Biochemist: The target is LYR motif-containing protein 2 from Noctuoidea: MSTKLPKKTLHLKQFLLRQEVLKLYRDIFRTLRHVKDEANKAEMADWARIDFKNNMHETDEATIKNMLHYGKKSLKDLQQLTGYTKKS

The starting nanobody, numbered sequentially along its chain, is: QVQLQESGGGLVQAGGSLRLSCTTSGFTSSLYPMSWFRQAPGEEREFVGAIGWLFGSTYYADSVKGRFTISRDNAKNTFYLQMNSLKTEDTAVYYCAAGRSRSLSADGYDYWGQGTQVTVSS

Predicted structure:
């Protein structure tokens, strides 16, 4: 017997996790635009691009979930720093 | 006032292990990339590794990959370098750094610790 989960279900879960990562990426950069110090803004953006580039091919579910947990915390800290929240 | 303070350096035999700590204060360390650099006498500072602010991803120089592990405890404002399988060529003063841009260049870091000596004997 292969797996308990259908292959389609496994692909859907990975797809949904990837969409969460992409949404986080967009929210981070949208928020970064509100960092006042231009040098600091550019620096944070460069690091975020490196982090995303180096993790964009990650397929392990537990690793992706840990990344999302860490990244959502980072977004909250950044929102606090800038006073910016996503517009509806 | 921004401060970084390294600790945990010392003398260790080749093949041994050592853990360095970098305690930070005076800034929001969770929003800063943190890096370790090292400098042997007469050499330029060499990048060892870094941890990013966004995902906490770690990056290492090829010379230490697989032997060194970087971690961070934001609740304690502490940044770690676990060094395993140490070699005599790892002998250097190790610095923690915080700041600005690319993980591979010392020029991109605004804040530095005083350094801690690591000596690996054969």

Structural biologist: Every structure and outcome here reflects a computed view of the interface, not a lab measurement.

Biochemist: Does p.Gly52Leu with p.Leu54Phe, in the binder's CDR2, raise, lower or preserve binding?

Structural biologist: It roughly preserves predicted binding, so the starting sequence remains the working design. Leu52 rests against target Trp47 and Asp51, which glycine only grazes, and Phe54 reaches target Tyr25 and Phe52. However, binder Trp53 loses its packing against target Trp47, so gains and losses may cancel.

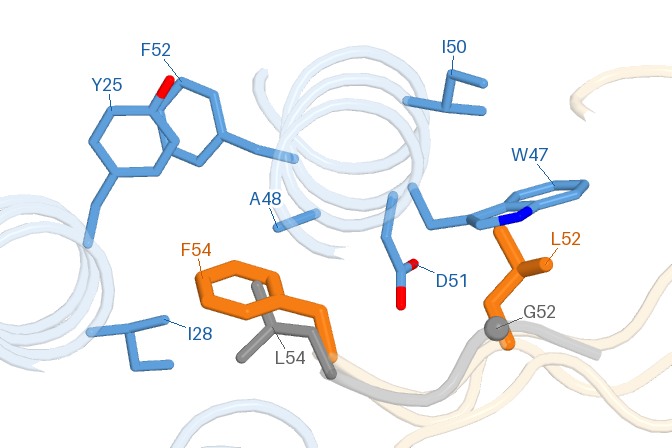
Edits p.Gly52Leu and p.Leu54Phe near target Tyr25, Trp47 and Asp51, with old side chains gray, new ones orange and target residues blue. Only one of the repeated predictions is pictured each time, with dashes for its possible hydrogen bonds; the discussion ignores those that don't recur across predictions.

Biochemist: Does p.Pro33Ile in CDR1, with p.Asp110Arg in CDR3, leave binding intact?

Structural biologist: Yes, and predicted binding improves greatly, making this the working design. Ile33 lies against target Trp47, as proline does, and neither residue at 110 holds a steady contact. Elsewhere, binder Leu54 gains target Phe52 and binder Ser57 hydrogen-bonds to target Asp51, while other contacts disappear. Neither edit can take the credit alone.

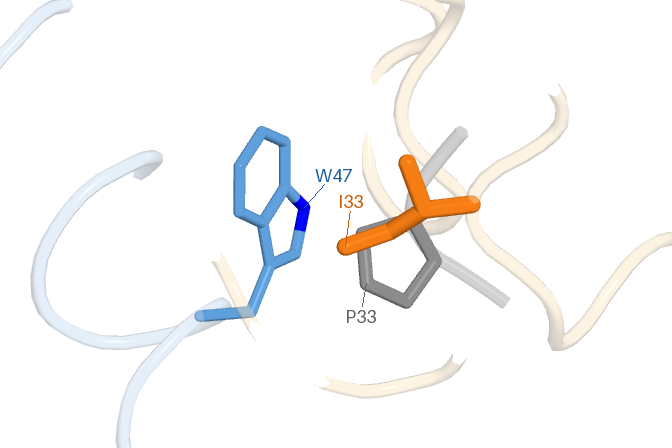
Edit p.Pro33Ile beside target Trp47.

Biochemist: Does the p.Arg102Lys candidate bind less or more avidly than the working design?

Structural biologist: More avidly, by prediction, and the edit is kept. This CDR3 side chain stays positive but shifts from target Trp47 to Asp46 and Ile50. Lysine's amine may suit the acid, and its hydrocarbon stem the isoleucine.

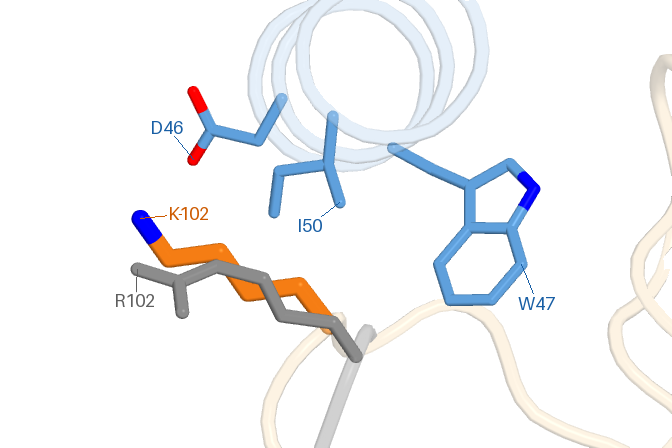
Edit p.Arg102Lys with target Asp46, Trp47 and Ile50.

Biochemist: What do p.Leu54His and p.Gly56Asn together do to binding?

Structural biologist: They lower predicted binding sharply, and both are dropped. Asn56 gains packing against target Tyr70, but His54 loses leucine's contacts with target Ala48 and Phe52. A polar ring may suit that largely hydrophobic patch poorly, though the edits are not separated.

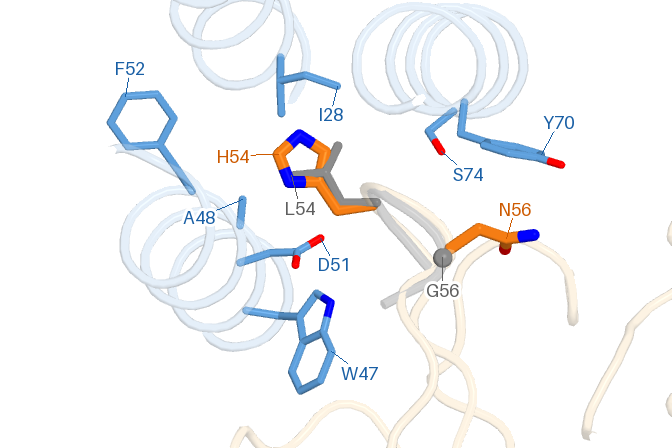
Edits p.Leu54His and p.Gly56Asn near target Ala48, Phe52 and Tyr70.

Biochemist: Does binding survive p.Phe55Val in CDR2?

Structural biologist: It is predicted to suffer badly, so Phe55 stays. The ring touches target Leu24, Asp51, Phe52, Met67 and Gly71, and its backbone hydrogen-bonds to that aspartate. Valine retains only Met67, probably being too short to fill the space.

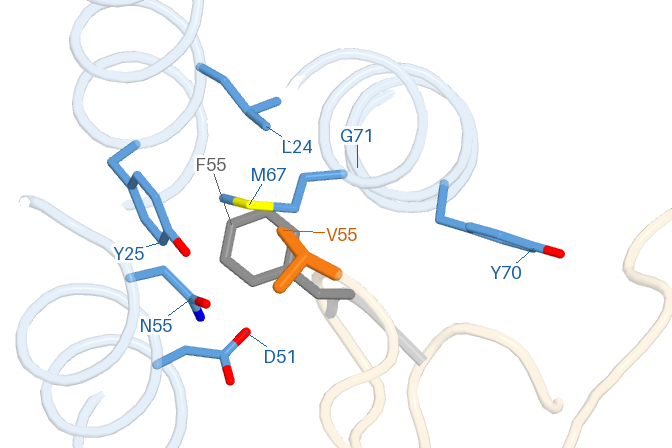
Edit p.Phe55Val among target Leu24, Asp51, Met67 and Gly71.

Biochemist: Is binding weaker or stronger with p.Arg100Phe in CDR3?

Structural biologist: Much weaker, as modelled, so Arg100 remains. Arginine lies along target Glu43 and Met44, whereas phenylalanine trades the glutamate for target Asn40. Binder Leu31 also loses target Met44. Removing a positive charge beside an acid is a plausible cost.

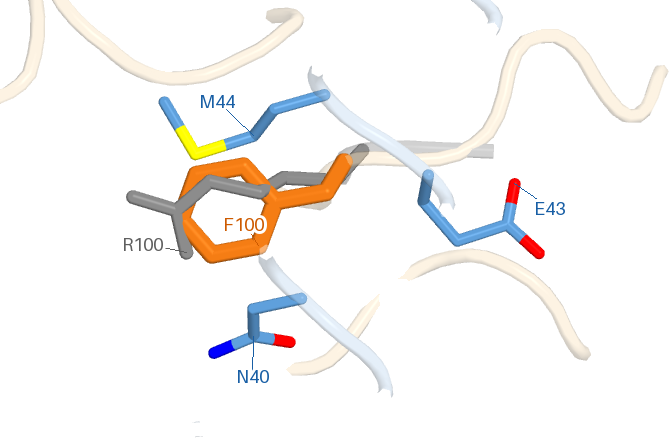
Edit p.Arg100Phe beside target Asn40, Glu43 and Met44.

Biochemist: Does combining p.Phe55Val with p.Arg100Tyr raise, lower or preserve binding?

Structural biologist: It lowers predicted binding, and neither edit is kept. Val55 again holds only target Met67, and Tyr100 exchanges target Glu43 for Asn40. The drop is smaller than with valine alone, which the contacts don't clearly explain.

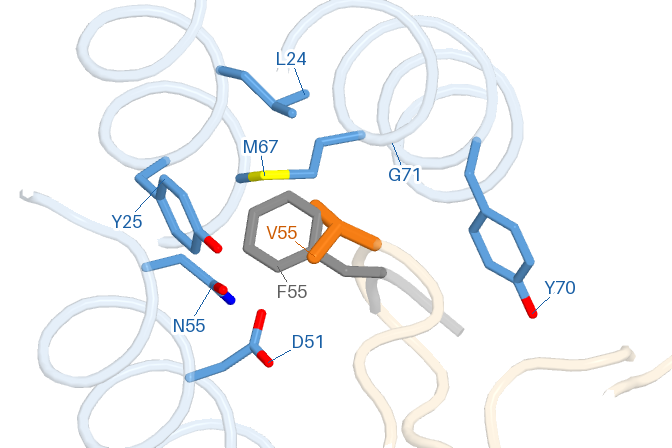
Edit p.Phe55Val in the paired candidate, near target Leu24, Asn55 and Met67.

Biochemist: Does the reversion p.Ile33Pro, with p.Arg100Phe, leave binding intact?

Structural biologist: No, computed binding is severely impaired, and the working design stands. Pro33 still meets target Trp47, and Phe100 now joins it there, giving up target Glu43 and Met44. Since p.Arg100Phe is very costly alone, proline's share is uncertain.

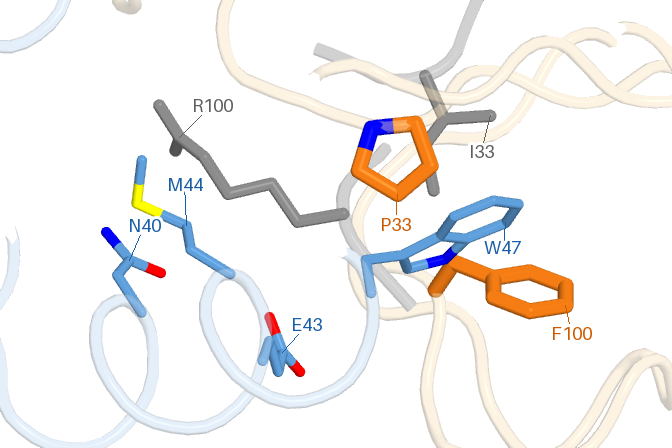
Edits p.Ile33Pro and p.Arg100Phe with target Glu43, Met44 and Trp47.

Biochemist: Would the p.Phe55Ile candidate bind less or more avidly?

Structural biologist: Far less avidly, by prediction, so it is set aside. Isoleucine touches target Asp51, Asn55 and Met67 but loses Leu24, Phe52, Gly71 and the backbone hydrogen bond. Hydrophobicity alone seems insufficient without the ring's reach and shape.

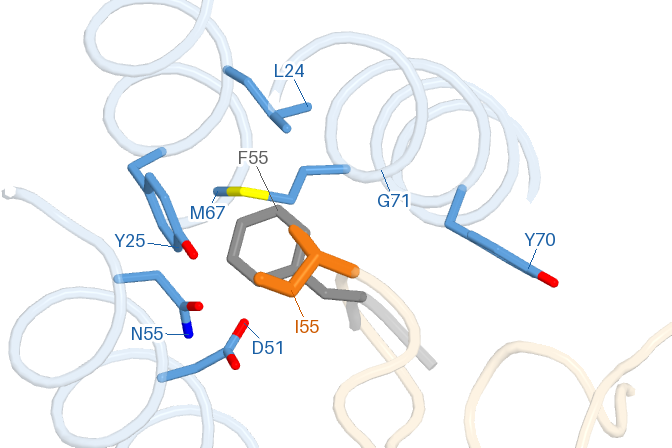
Edit p.Phe55Ile among target Leu24, Asp51, Asn55 and Met67.

Biochemist: How does p.Ser101Ile in CDR3 affect binding?

Structural biologist: It lowers expected binding and is discarded. Serine only brushes target Glu43, while isoleucine presses against it. That added contact may be unhelpful because it puts a greasy group beside a charge that prefers water or polar partners.

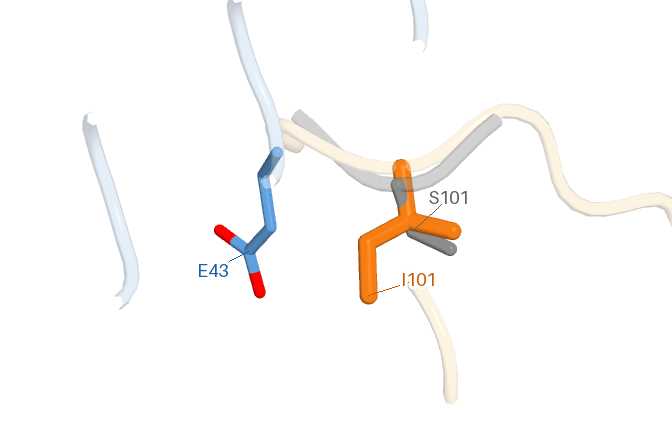
Edit p.Ser101Ile beside target Glu43.

Biochemist: Do p.Gly56Ser and p.Ser101Lys leave binding intact?

Structural biologist: Yes, and they improve it in the prediction, so both enter the working design. Lys101 settles against target Glu43, plausibly helped by opposite charges, while Ser56 only skims target Asp51 and Tyr70. The backbones of binder Trp53 and Leu54 gain hydrogen bonds to target Trp47 and Gly71 respectively, though the former loses its bond to target Ser74. Either edit could be responsible.

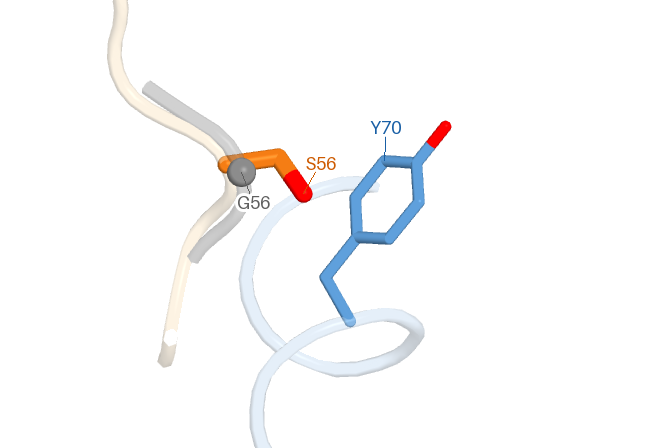
Edit p.Gly56Ser beside target Tyr70.

Biochemist: Is binding less or more avid with p.Tyr59Ile in CDR2?

Structural biologist: Less avid, as computed, so Tyr59 stays. Tyrosine leans on target Trp47, whereas isoleucine finds no stable partner, and binder Ser57 loses its hydrogen bond to target Asn55. The longer aromatic side chain probably bridges a gap that isoleucine cannot.

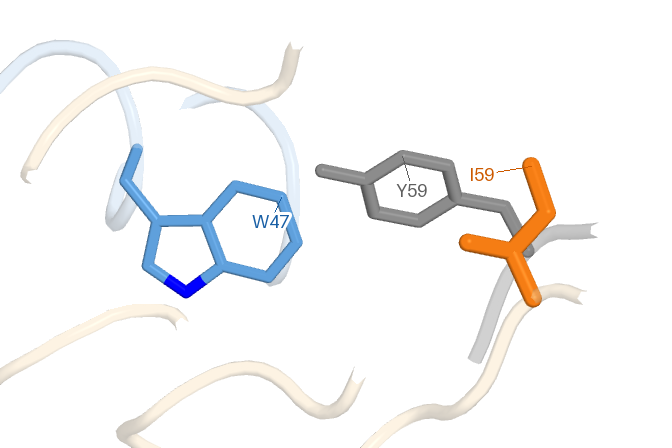
Edit p.Tyr59Ile beside target Trp47.

Biochemist: Do p.Arg100Val and p.Lys101Asn raise, lower or preserve binding?

Structural biologist: They lower modelled binding greatly, and neither is retained. Val100 still touches target Glu43 and Met44, but Asn101 hardly reaches the glutamate, and the newly gained backbone bonds to target Trp47 and Gly71 vanish. Losing both positive charges may matter, though their shares are unknown.

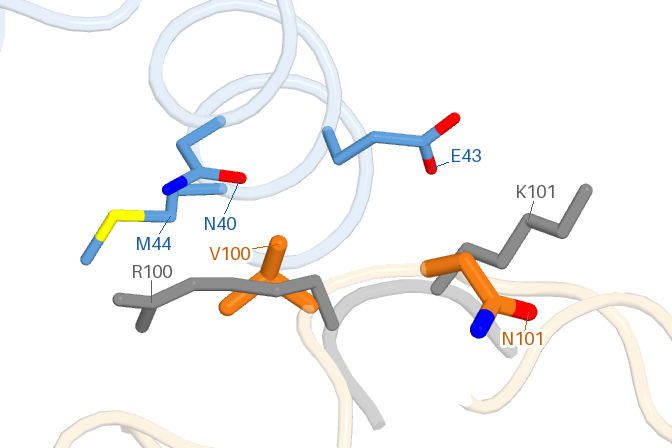
Edits p.Arg100Val and p.Lys101Asn near target Asn40, Glu43 and Met44.

Biochemist: Does p.Leu54Ile leave binding intact?

Structural biologist: No, predicted binding falls steeply, so Leu54 stays. Isoleucine keeps target Ile28, Ala48 and Phe52 and adds Trp47, but loses Asp51 and the backbone hydrogen bond to Ser74. Binder Trp53 also shifts its contacts. Branching next to the backbone may disturb the loop's fit.

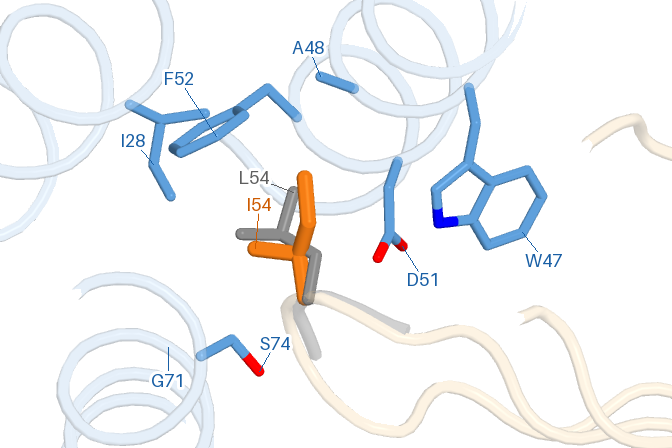
Edit p.Leu54Ile among target Ile28, Trp47, Asp51 and Ser74.

Biochemist: Does a candidate with p.Ile33Leu and p.Leu54Phe bind less or more avidly?

Structural biologist: About equally, by prediction, so the working design is unchanged. Leu33 maintains contact with target Trp47. Phe54 keeps leucine's backbone hydrogen bonds and adds packing against target Leu24, Tyr25 and Gly71, while losing Phe52. The site seems to accommodate a ring without clear benefit.

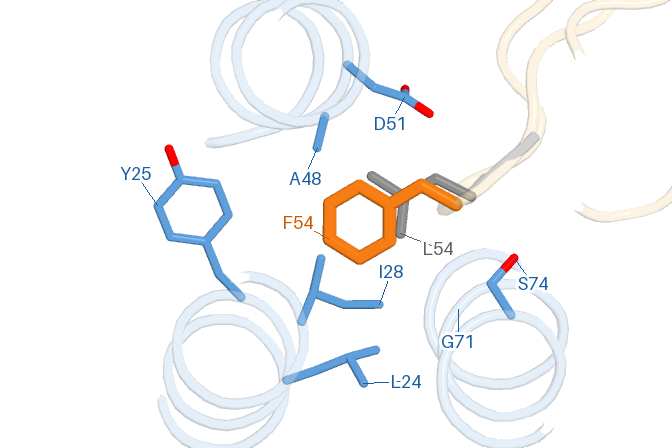
Edit p.Leu54Phe among target Leu24, Tyr25, Ile28 and Gly71.

Biochemist: What happens to binding with p.Ile33Trp and p.Trp53Asn?

Structural biologist: It is predicted to drop sharply, and both edits are rejected. Beforehand, binder Ile33 touches target Trp47, and binder Trp53 nestles against target Met44, Trp47, Ala48 and Ser74. Afterwards the binder cannot be placed reliably, so the new contacts are unknown. Crowding at 33 or losing the large ring at 53 could each contribute.

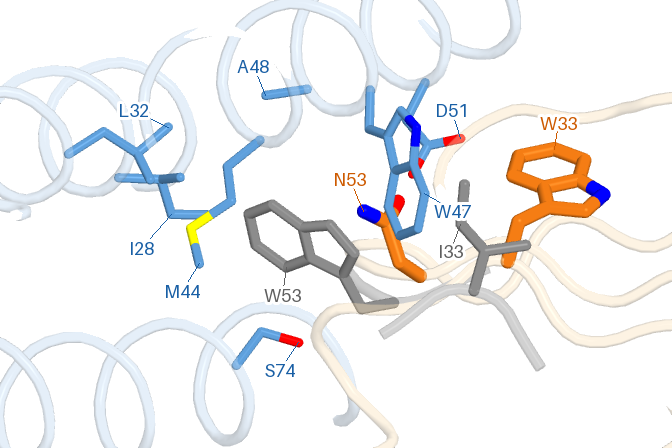
Edits p.Ile33Trp and p.Trp53Asn with target Met44, Trp47, Ala48 and Ser74.

Biochemist: Which design is best overall?

Structural biologist: The one carrying p.Pro33Ile, p.Gly56Ser, p.Ser101Lys, p.Arg102Lys and p.Asp110Arg. It is predicted to bind far better than the start, with a confidently modelled interface.

Its sequence is: QVQLQESGGGLVQAGGSLRLSCTTSGFTSSLYIMSWFRQAPGEEREFVGAIGWLFSSTYYADSVKGRFTISRDNAKNTFYLQMNSLKTEDTAVYYCAAGRKKSLSADGYRYWGQGTQVTVSS

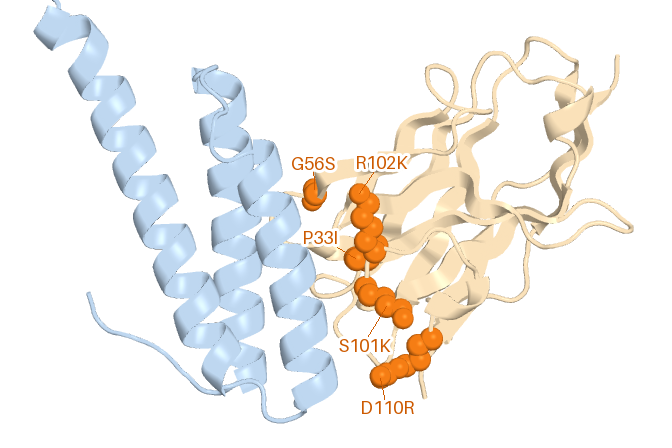
The final complex, with the target pale blue, the binder pale orange and side chains that differ from the start as orange spheres.

Biochemist: What does this target want from a binder?

Structural biologist: The predictions favor a hydrophobic CDR2 core against the target's helices: Trp53, leucine or perhaps phenylalanine at 54, and Phe55 reaching toward target Leu24 and Met67. Binder Ile33 and the aromatic Tyr59 lean on target Trp47, while binder Ser57 hydrogen-bonds to target Asp51 and Asn55. In CDR1, Ser30 bonds to target Asp77 and Leu31 meets target Leu78 and Leu81, though no candidate varies them.

In CDR3, they favor arginine at 100 and lysine at 102, and probably lysine at 101 beside target Glu43, although that edit arrives together with Ser56. They disfavor beta-branched residues at 54 or 55, isoleucine at 59, and hydrophobic replacements at 100 or 101. His54 with Asn56, and Trp33 with Asn53, are disfavored as pairs.